# Mutating a nanobody against SdhE

The target is the FAD assembly factor SdhE from Deferribacterales.

Target sequence: MQNDPRYKKTIFLCARRAMLENELVLKKFALEYVPKHYSLDDLDDFNLFLEKIYDNDLYEVVMGLKPAESFADKYNIRFLKDIEQYASDARKLGRKLIEIYEDER

Starting nanobody, numbered sequentially along the chain: QVQLQESGGGLVQAGGSLRLSCAASGRTDGVYVMGWFRQAPGKEREFVTAINTSLGFTNYADSVKGRFTISRDNAKNTAYLQMNSLKPEDTAVYYCAGGPSLSNRRSSEYGYWGQGTQVTVSS

Predicted starting complex, target first:
């Protein structure tokens, strides 16, 4: 997976966020969750989702201010729900989980 | 609105340590980041560090990386700044600030401020 052009595009799109919180959550999601749960075919759909989602909408989900389901008419909520759960788990585990992400590069 | 109160400033020798506290009270709508700025006499107020209180992500100025650590106690609505290996150039008034996002490093982007606490590092 890590050498596939689709996965390289996923990493690029995750890093192109206006809000630092979104970038940090998405980078870790792409490194830890995506290889374990998404196929290469899922990456085509996930990359499209990443291109379409507005940073303010993503921030509200990442911060737990709105449920992913509230955006079902705008986005592919499968991916948004996965990000929501990942961010919720990261909030519960605190700062230590984020630092582990950096060590895996 | 949010009210911020700093404490823990003082005089310390170079190489020493201090811990600053910033207690937040009142309504926190739209305040997701707590941070610290500092201002030495004759200089502009500069970013030191900030923490997203929900996600725990941090952002540090290069000048303090590895020496300063920001943390938060959610039960007390308080941010802490542990300052180790202090240098005379760290001498400043330290201000606690509240804002909407960790991306913001300019003082104009923070909407809430404490009164400041003096940190003096002697050589």
């Amino acid at each position: 997976m890590q050498n596939d052009p689709r996965y390289k595009k996923t990493i690029f799109l995750c890093a192109r966020r206006a809000m630092l919180e979104n970038e940090l959550v998405l980078k870790k999601f792409a490194l830890e969750y995506v290889p374990k749960h998404y196929s290469l075919d899922d990456l085509d759909d996930f990359n499209l989702f990443l291109e379409k989602i507005y940073d303010n909408d993503l921030y509200e989900v990442v911060m737990g201010l709105k449920p992913a389901e509230s955006f079902a008419d705008k986005y592919n909520i499968r991916f948004l729900k996965d990000i929501e759960q990942y961010a919720s788990d990261a909030r519960k585990l605190g700062r230590k989980l984020i630092e582990i992400y950096e060590d895996e590069r | 609105q949010v009210q911020l109160q700093e404490s823990g400033g003082g005089l310390v020798q170079a190489g020493g340590s201090l811990r600053l506290s910033c207690a937040a009270s009142g309504r926190t709508d739209g305040v997701y980041v707590m941070g610290w700025f500092r201002q030495a006499p004759g200089k502009e107020r500069e970013f030191v560090t900030a923490i997203n209180t929900s996600l725990g992500f941090t952002n540090y100025a290069d000048s303090v990386k590895g020496r300063f650590t920001i943390s938060r106690d959610n039960a007390k609505n308080t941010a802490y700044l542990q300052m180790n290996s202090l240098k005379p150039e760290d001498t400043a008034v330290y201000y606690c600030a509240g804002g909407p996002s960790l991306s913001n490093r300019r003082s104009s982007e923070y909407g809430y401020w404490g009164q400041g606490t003096q940190v003096t590092v002697s050589s």

All structures and binding effects described here are computed, not measured.

## Phenylalanine 57 to arginine, leucine 102 to arginine

Do these mutations give better predicted affinity than the starting design has? No, far poorer. Originally, Phe57 in CDR2 rests against the target's Glu21, Leu24, Val25 and Ile98. Leu102 in CDR3 touches the target's Leu20 and Glu21, with a backbone hydrogen bond to the latter. The mutant has no reliable pose, perhaps because charged side chains suit these largely greasy surfaces poorly.

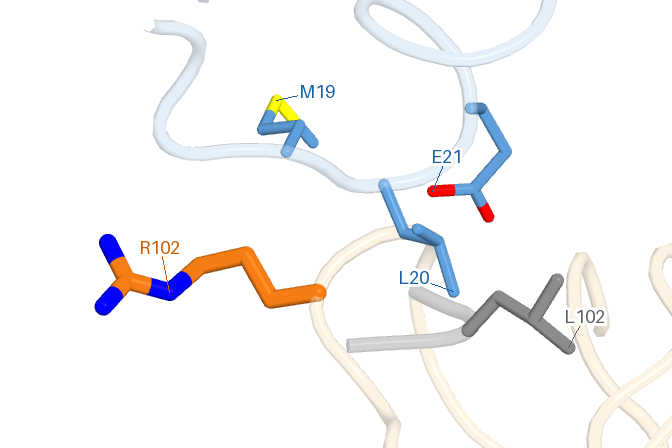
Leucine 102 to arginine, overlaid on the earlier pose near Met19, Leu20 and Glu21, with the old side chain gray, the new one orange and target residues blue. Throughout, dashed lines are the polar contacts of just the one model drawn; the text counts only contacts that most of the models share.

## Aspartate 29 to phenylalanine, serine 103 to threonine

What is the expected outcome of this pair? Predicted binding improves, and the mutant becomes the current lead. Position 29 in CDR1 makes no lasting contact before or after. In CDR3, Ser103 hydrogen-bonds to the target backbone at Ala18 and Leu20, while threonine keeps only the Leu20 bond. These contacts do not explain the gain, and neither mutation can be credited alone.

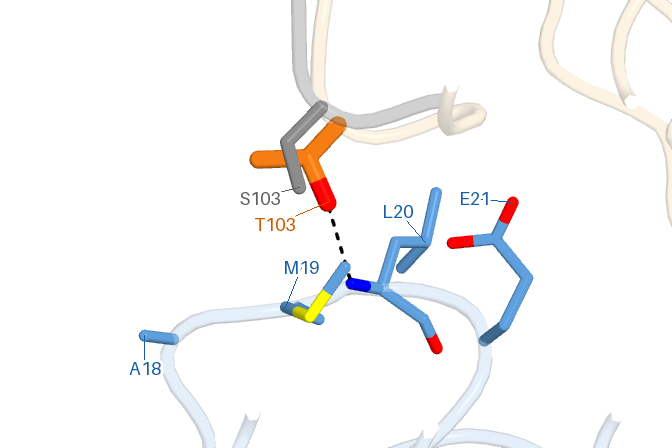
Serine 103 to threonine, beside the target's Ala18, Met19, Leu20 and Glu21.

## Tyrosine 32 to isoleucine, threonine 103 to asparagine

If these mutations were made, would binding suffer? Yes, severely, according to the prediction. In the current lead, Tyr32 of CDR1 lies against the target's Met63 and Leu65, and Thr103 bonds to its Leu20 backbone. The mutant finds no dependable placement. Isoleucine may cover less surface, or asparagine may misplace the hydrogen bond.

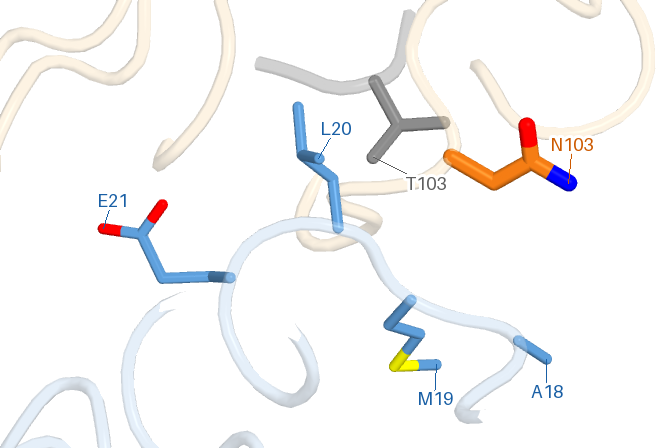
Threonine 103 to asparagine, with target residues Ala18 through Glu21.

## Tyrosine 32 to methionine, proline 100 to phenylalanine

Is this mutant predicted to bind better or worse than the current lead? Much worse. Tyr32 normally meets the target's Met63 and Leu65, while Pro100 in CDR3 makes a backbone hydrogen bond to the target's Tyr59. No convincing complex emerges, and either the flexible methionine or the new ring could be responsible.

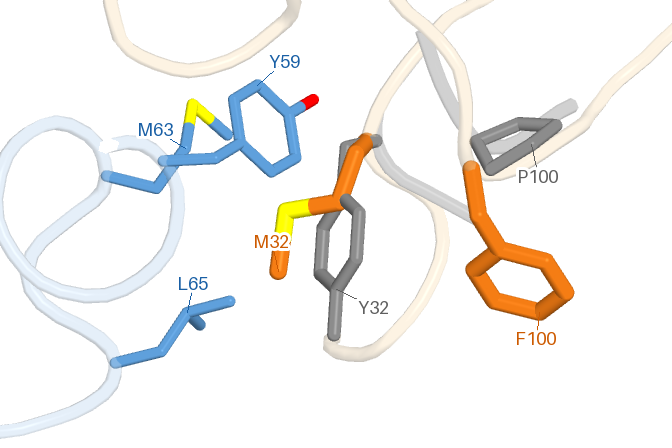
Tyrosine 32 to methionine and proline 100 to phenylalanine, overlaid on the earlier pose near the target's Tyr59, Met63 and Leu65.

## Proline 100 to tyrosine

Is this mutant expected to bind less well? No, it is predicted to bind better, and it becomes the current lead. The pose shifts, and Tyr100 keeps the backbone bond to the target's Tyr59 while adding packing against that residue and Met19. The ring probably covers surface that proline cannot reach. The previous loss may therefore stem from Met32, or from phenylalanine's lack of a hydroxyl.

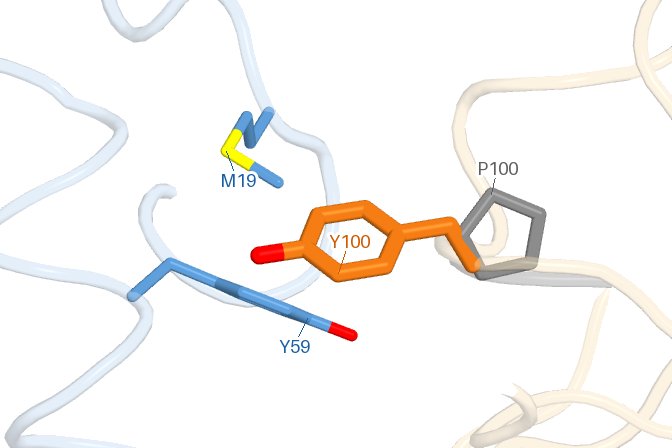
Proline 100 to tyrosine, beside the target's Met19 and Tyr59.

## Phenylalanine 57 to valine

What is the net effect of this mutation? A large predicted loss in binding. In the current lead, Phe57 sits against the target's Glu21, Leu24, Val25 and Leu97. With valine, the binder has no well-defined pose. Being hydrophobic is apparently not enough here: the patch seems to need the ring's reach and breadth.

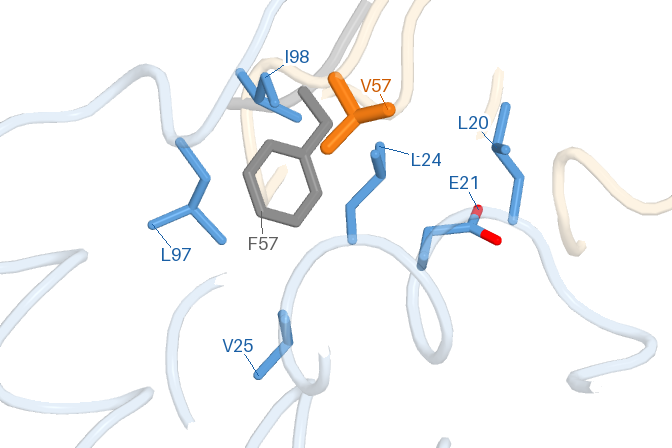
Phenylalanine 57 to valine, with the target's Leu20, Glu21, Leu24, Val25, Leu97 and Ile98.

## Tyrosine 32 to isoleucine, leucine 102 to methionine

Does this pair raise predicted affinity above the current lead's? No, it lowers it. Ile32 still touches the target's Met63 and Leu65. Met102 retains the packing and backbone bond with the target's Glu21 but loses Leu20.

Elsewhere, the binder's Ser54 gains a hydrogen bond to the Met63 backbone and Tyr100 reaches Leu65, while Asn52 leaves Met63 and Leu55 leaves Glu21 and Val62. The lost packing may outweigh the gains. Since Ile32 permits a pose here, Asn103 probably contributed to the earlier, larger drop.

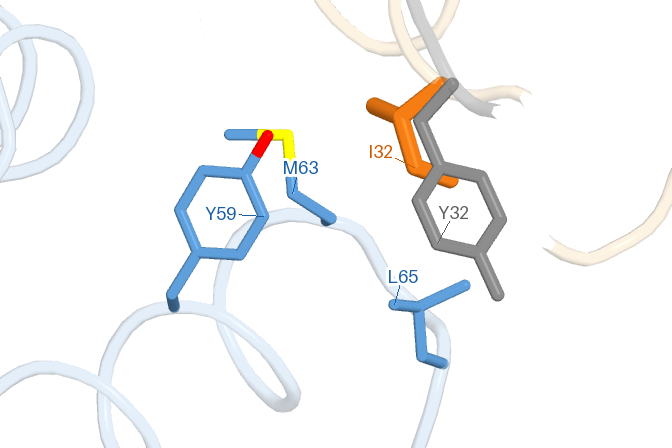
Tyrosine 32 to isoleucine, near the target's Tyr59, Met63 and Leu65.

## Asparagine 59 to tyrosine, leucine 102 to tyrosine

What binding outcome is expected for this mutant? Likely a heavy impairment. The binder's Asn59 in CDR2 and its Leu102 both touch the target's Leu20, and Leu102 also engages Glu21. After mutation, no trustworthy pose is found. Bulky rings at both positions may crowd the same spot.

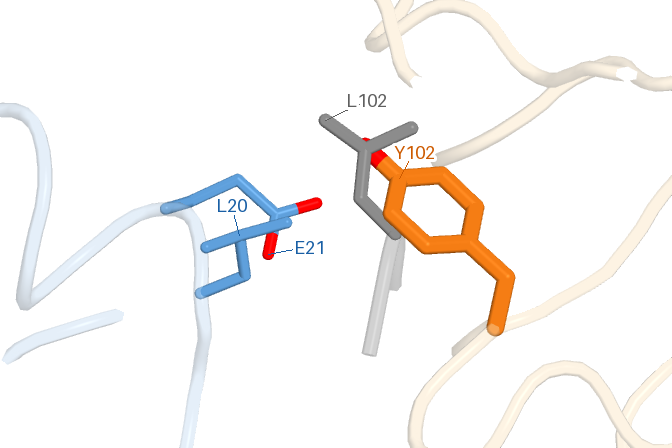
Leucine 102 to tyrosine, overlaid on the earlier pose beside the target's Leu20 and Glu21.

## Threonine 53 to leucine

Would this mutation hurt predicted binding? No, it would hold about steady, and the current lead stays. The pose moves, but neither residue at this CDR2 position keeps contact with the target, so the extra hydrophobic surface presumably has nothing to cover.

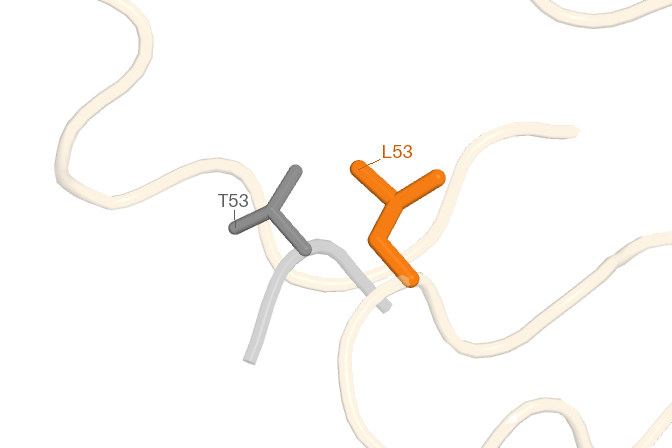
Threonine 53 to leucine, with no target residue close enough to show.

## Valine 33 to lysine

Is this mutant expected to bind better or worse? Far worse. Val33 in CDR1 only grazes the target's Glu21, and lysine leaves the complex without a credible pose. A salt bridge might seem possible, but the binder's Asn52, Ser101 and Leu102 already hydrogen-bond to that residue, and a long side chain may disturb them.

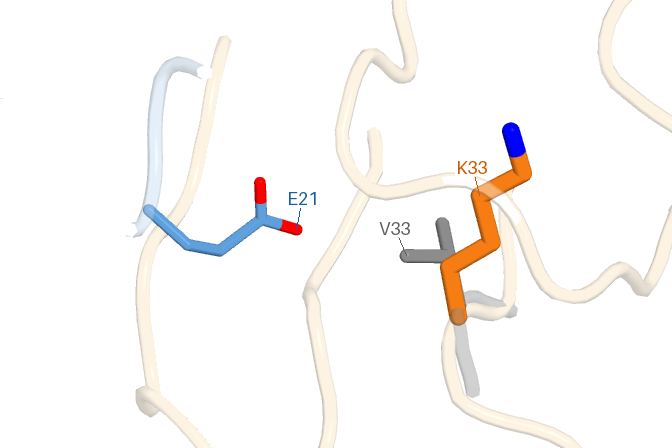
Valine 33 to lysine, overlaid on the earlier pose next to the target's Glu21.

## Serine 54 to valine

Is poorer binding expected from this mutation? No, the prediction is for stronger binding, and the mutant becomes the current lead. This CDR2 position touches the target's Met63 both before and after. Valine's methyl groups plausibly suit the nonpolar methionine better than serine's hydroxyl does.

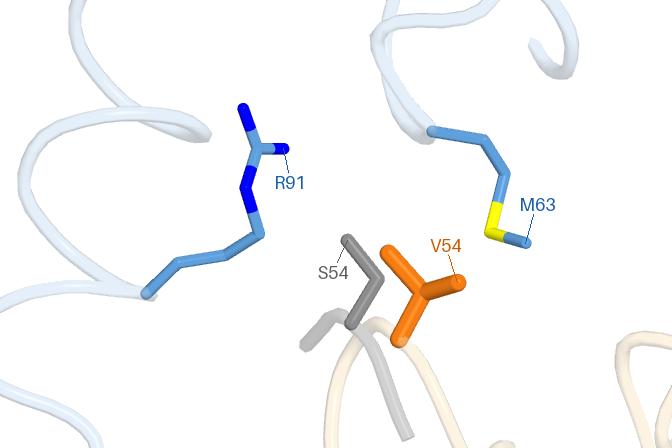
Serine 54 to valine, near the target's Met63 and Arg91.

## Leucine 55 to aspartate

What does this mutation do to binding overall? It brings a steep predicted loss. Leu55 in CDR2 nestles among the target's Glu21, Val62, Met63 and Arg91, whereas the aspartate mutant cannot be placed with confidence. Despite the nearby arginine, burying a negative charge beside Glu21 and nonpolar side chains is probably costly.

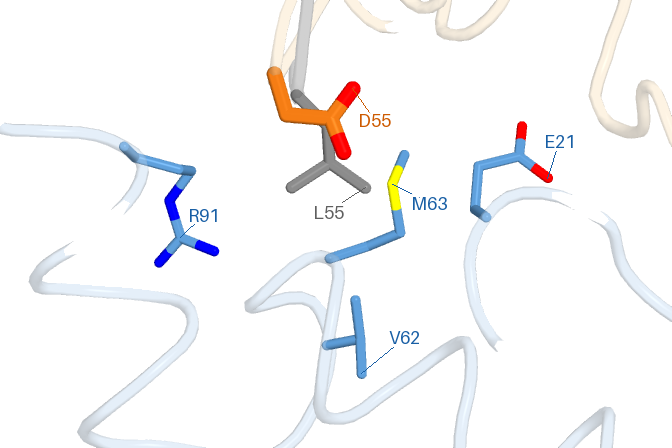
Leucine 55 to aspartate, overlaid on the earlier pose among the target's Glu21, Val62, Met63 and Arg91.

## Leucine 102 to phenylalanine

Does this mutation give better modelled affinity than the current lead has? No, much poorer. Phe102 keeps leucine's contacts with the target's Leu20 and Glu21 and adds a backbone-to-backbone hydrogen bond with Leu20. However, the pose shifts. The binder's Asn52 gains a hydrogen bond to the target's Tyr59, which Ser101 now also touches, but Ser101 loses its bond to Glu21 and Thr103 its bond to Leu20. The larger ring seems to pull its CDR3 neighbors away from their partners.

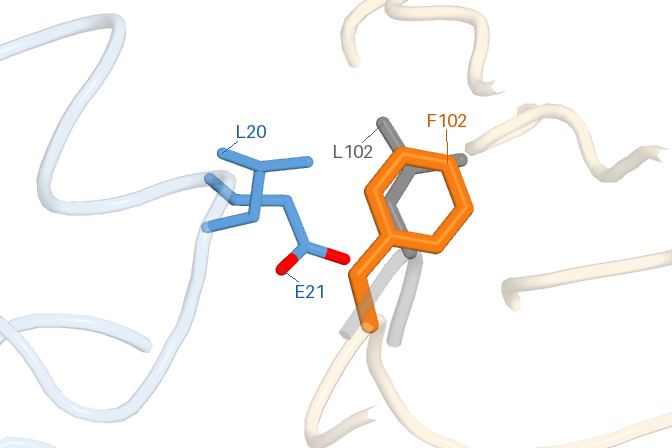
Leucine 102 to phenylalanine, beside the target's Leu20 and Glu21.

## Asparagine 104 to serine, arginine 106 to isoleucine

What outcome is expected from these mutations? Predicted binding is much impaired. Neither original CDR3 residue has a persistent target contact, yet the mutant yields no reliable pose. Direct contacts offer no explanation, though these residues may help shape the loop.

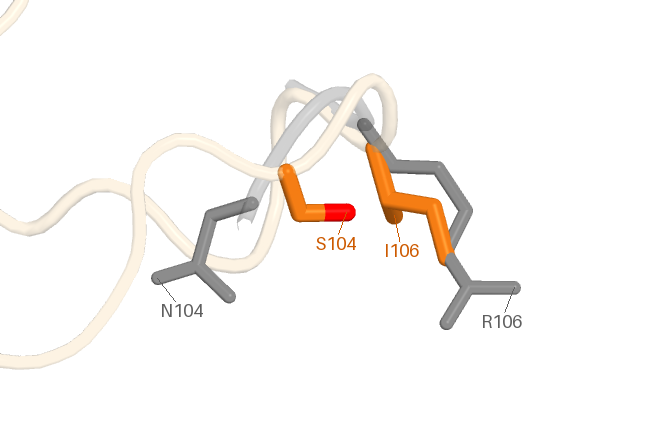
Asparagine 104 to serine and arginine 106 to isoleucine, overlaid on the earlier pose with no target residue close enough to show.

## Arginine 106 to isoleucine

Would binding suffer from this mutation alone? Yes, it is predicted to, though less than with the pair. Neither arginine nor isoleucine steadily touches the target, so the effect is probably indirect. The comparison suggests that Ser104 adds to the damage in the double mutant.

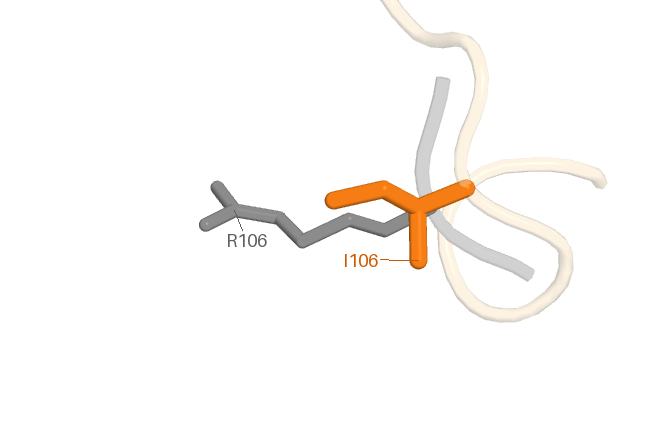
Arginine 106 to isoleucine, with no target residue near enough to draw.

## Valine 33 to alanine

Does this mutant bind better or worse in the prediction? Worse. Valine's light touch on the target's Glu21 disappears with alanine. As lysine also loses, this position seems to favor valine's intermediate size, perhaps to support the surrounding loops.

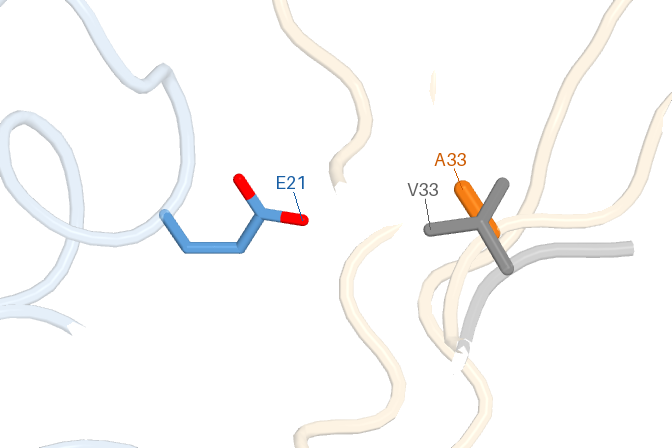
Valine 33 to alanine, near the target's Glu21.

## What the predictions favor against SdhE

The best design carries aspartate 29 to phenylalanine, serine 54 to valine, proline 100 to tyrosine and serine 103 to threonine. It is predicted to bind far better than the starting nanobody, with a confidently modelled interface.

Final sequence: QVQLQESGGGLVQAGGSLRLSCAASGRTFGVYVMGWFRQAPGKEREFVTAINTVLGFTNYADSVKGRFTISRDNAKNTAYLQMNSLKPEDTAVYYCAGGYSLTNRRSSEYGYWGQGTQVTVSS

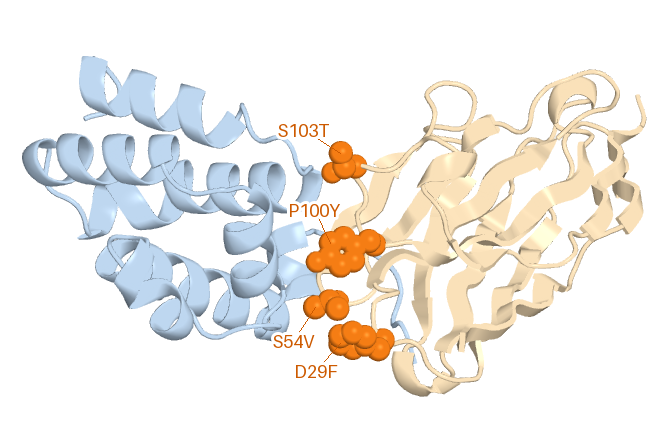
The final complex, with the target pale blue, the binder pale orange and the mutated side chains as orange spheres.

The predictions favor a binder that surrounds the target's Glu21 with hydrogen bonds, here from Asn52, Ser101 and the Leu102 backbone. Leucine is the best residue tried at 102, where it meets the target's Leu20 along with the binder's Asn59. Thr103 supplies a small hydroxyl-bearing side chain that bonds to the Leu20 backbone and, in the final design, touches Met19.

Around this center, the models favor well-fitted packing. The binder's Phe57 covers Leu24, Val25 and Ile98, and its Tyr100 covers Met19 and Tyr59. Tyr32, Val54 and Leu55 gather around the target's Met63, with Tyr32 extending to Leu65 and Leu55 to Val62 and Arg91.

The predictions argue against aspartate at binder position 55, lysine or alanine at 33, shrinking Phe57 and placing a ring at 102. They also favor keeping Arg106, and probably Asn104, even though neither steadily touches the target.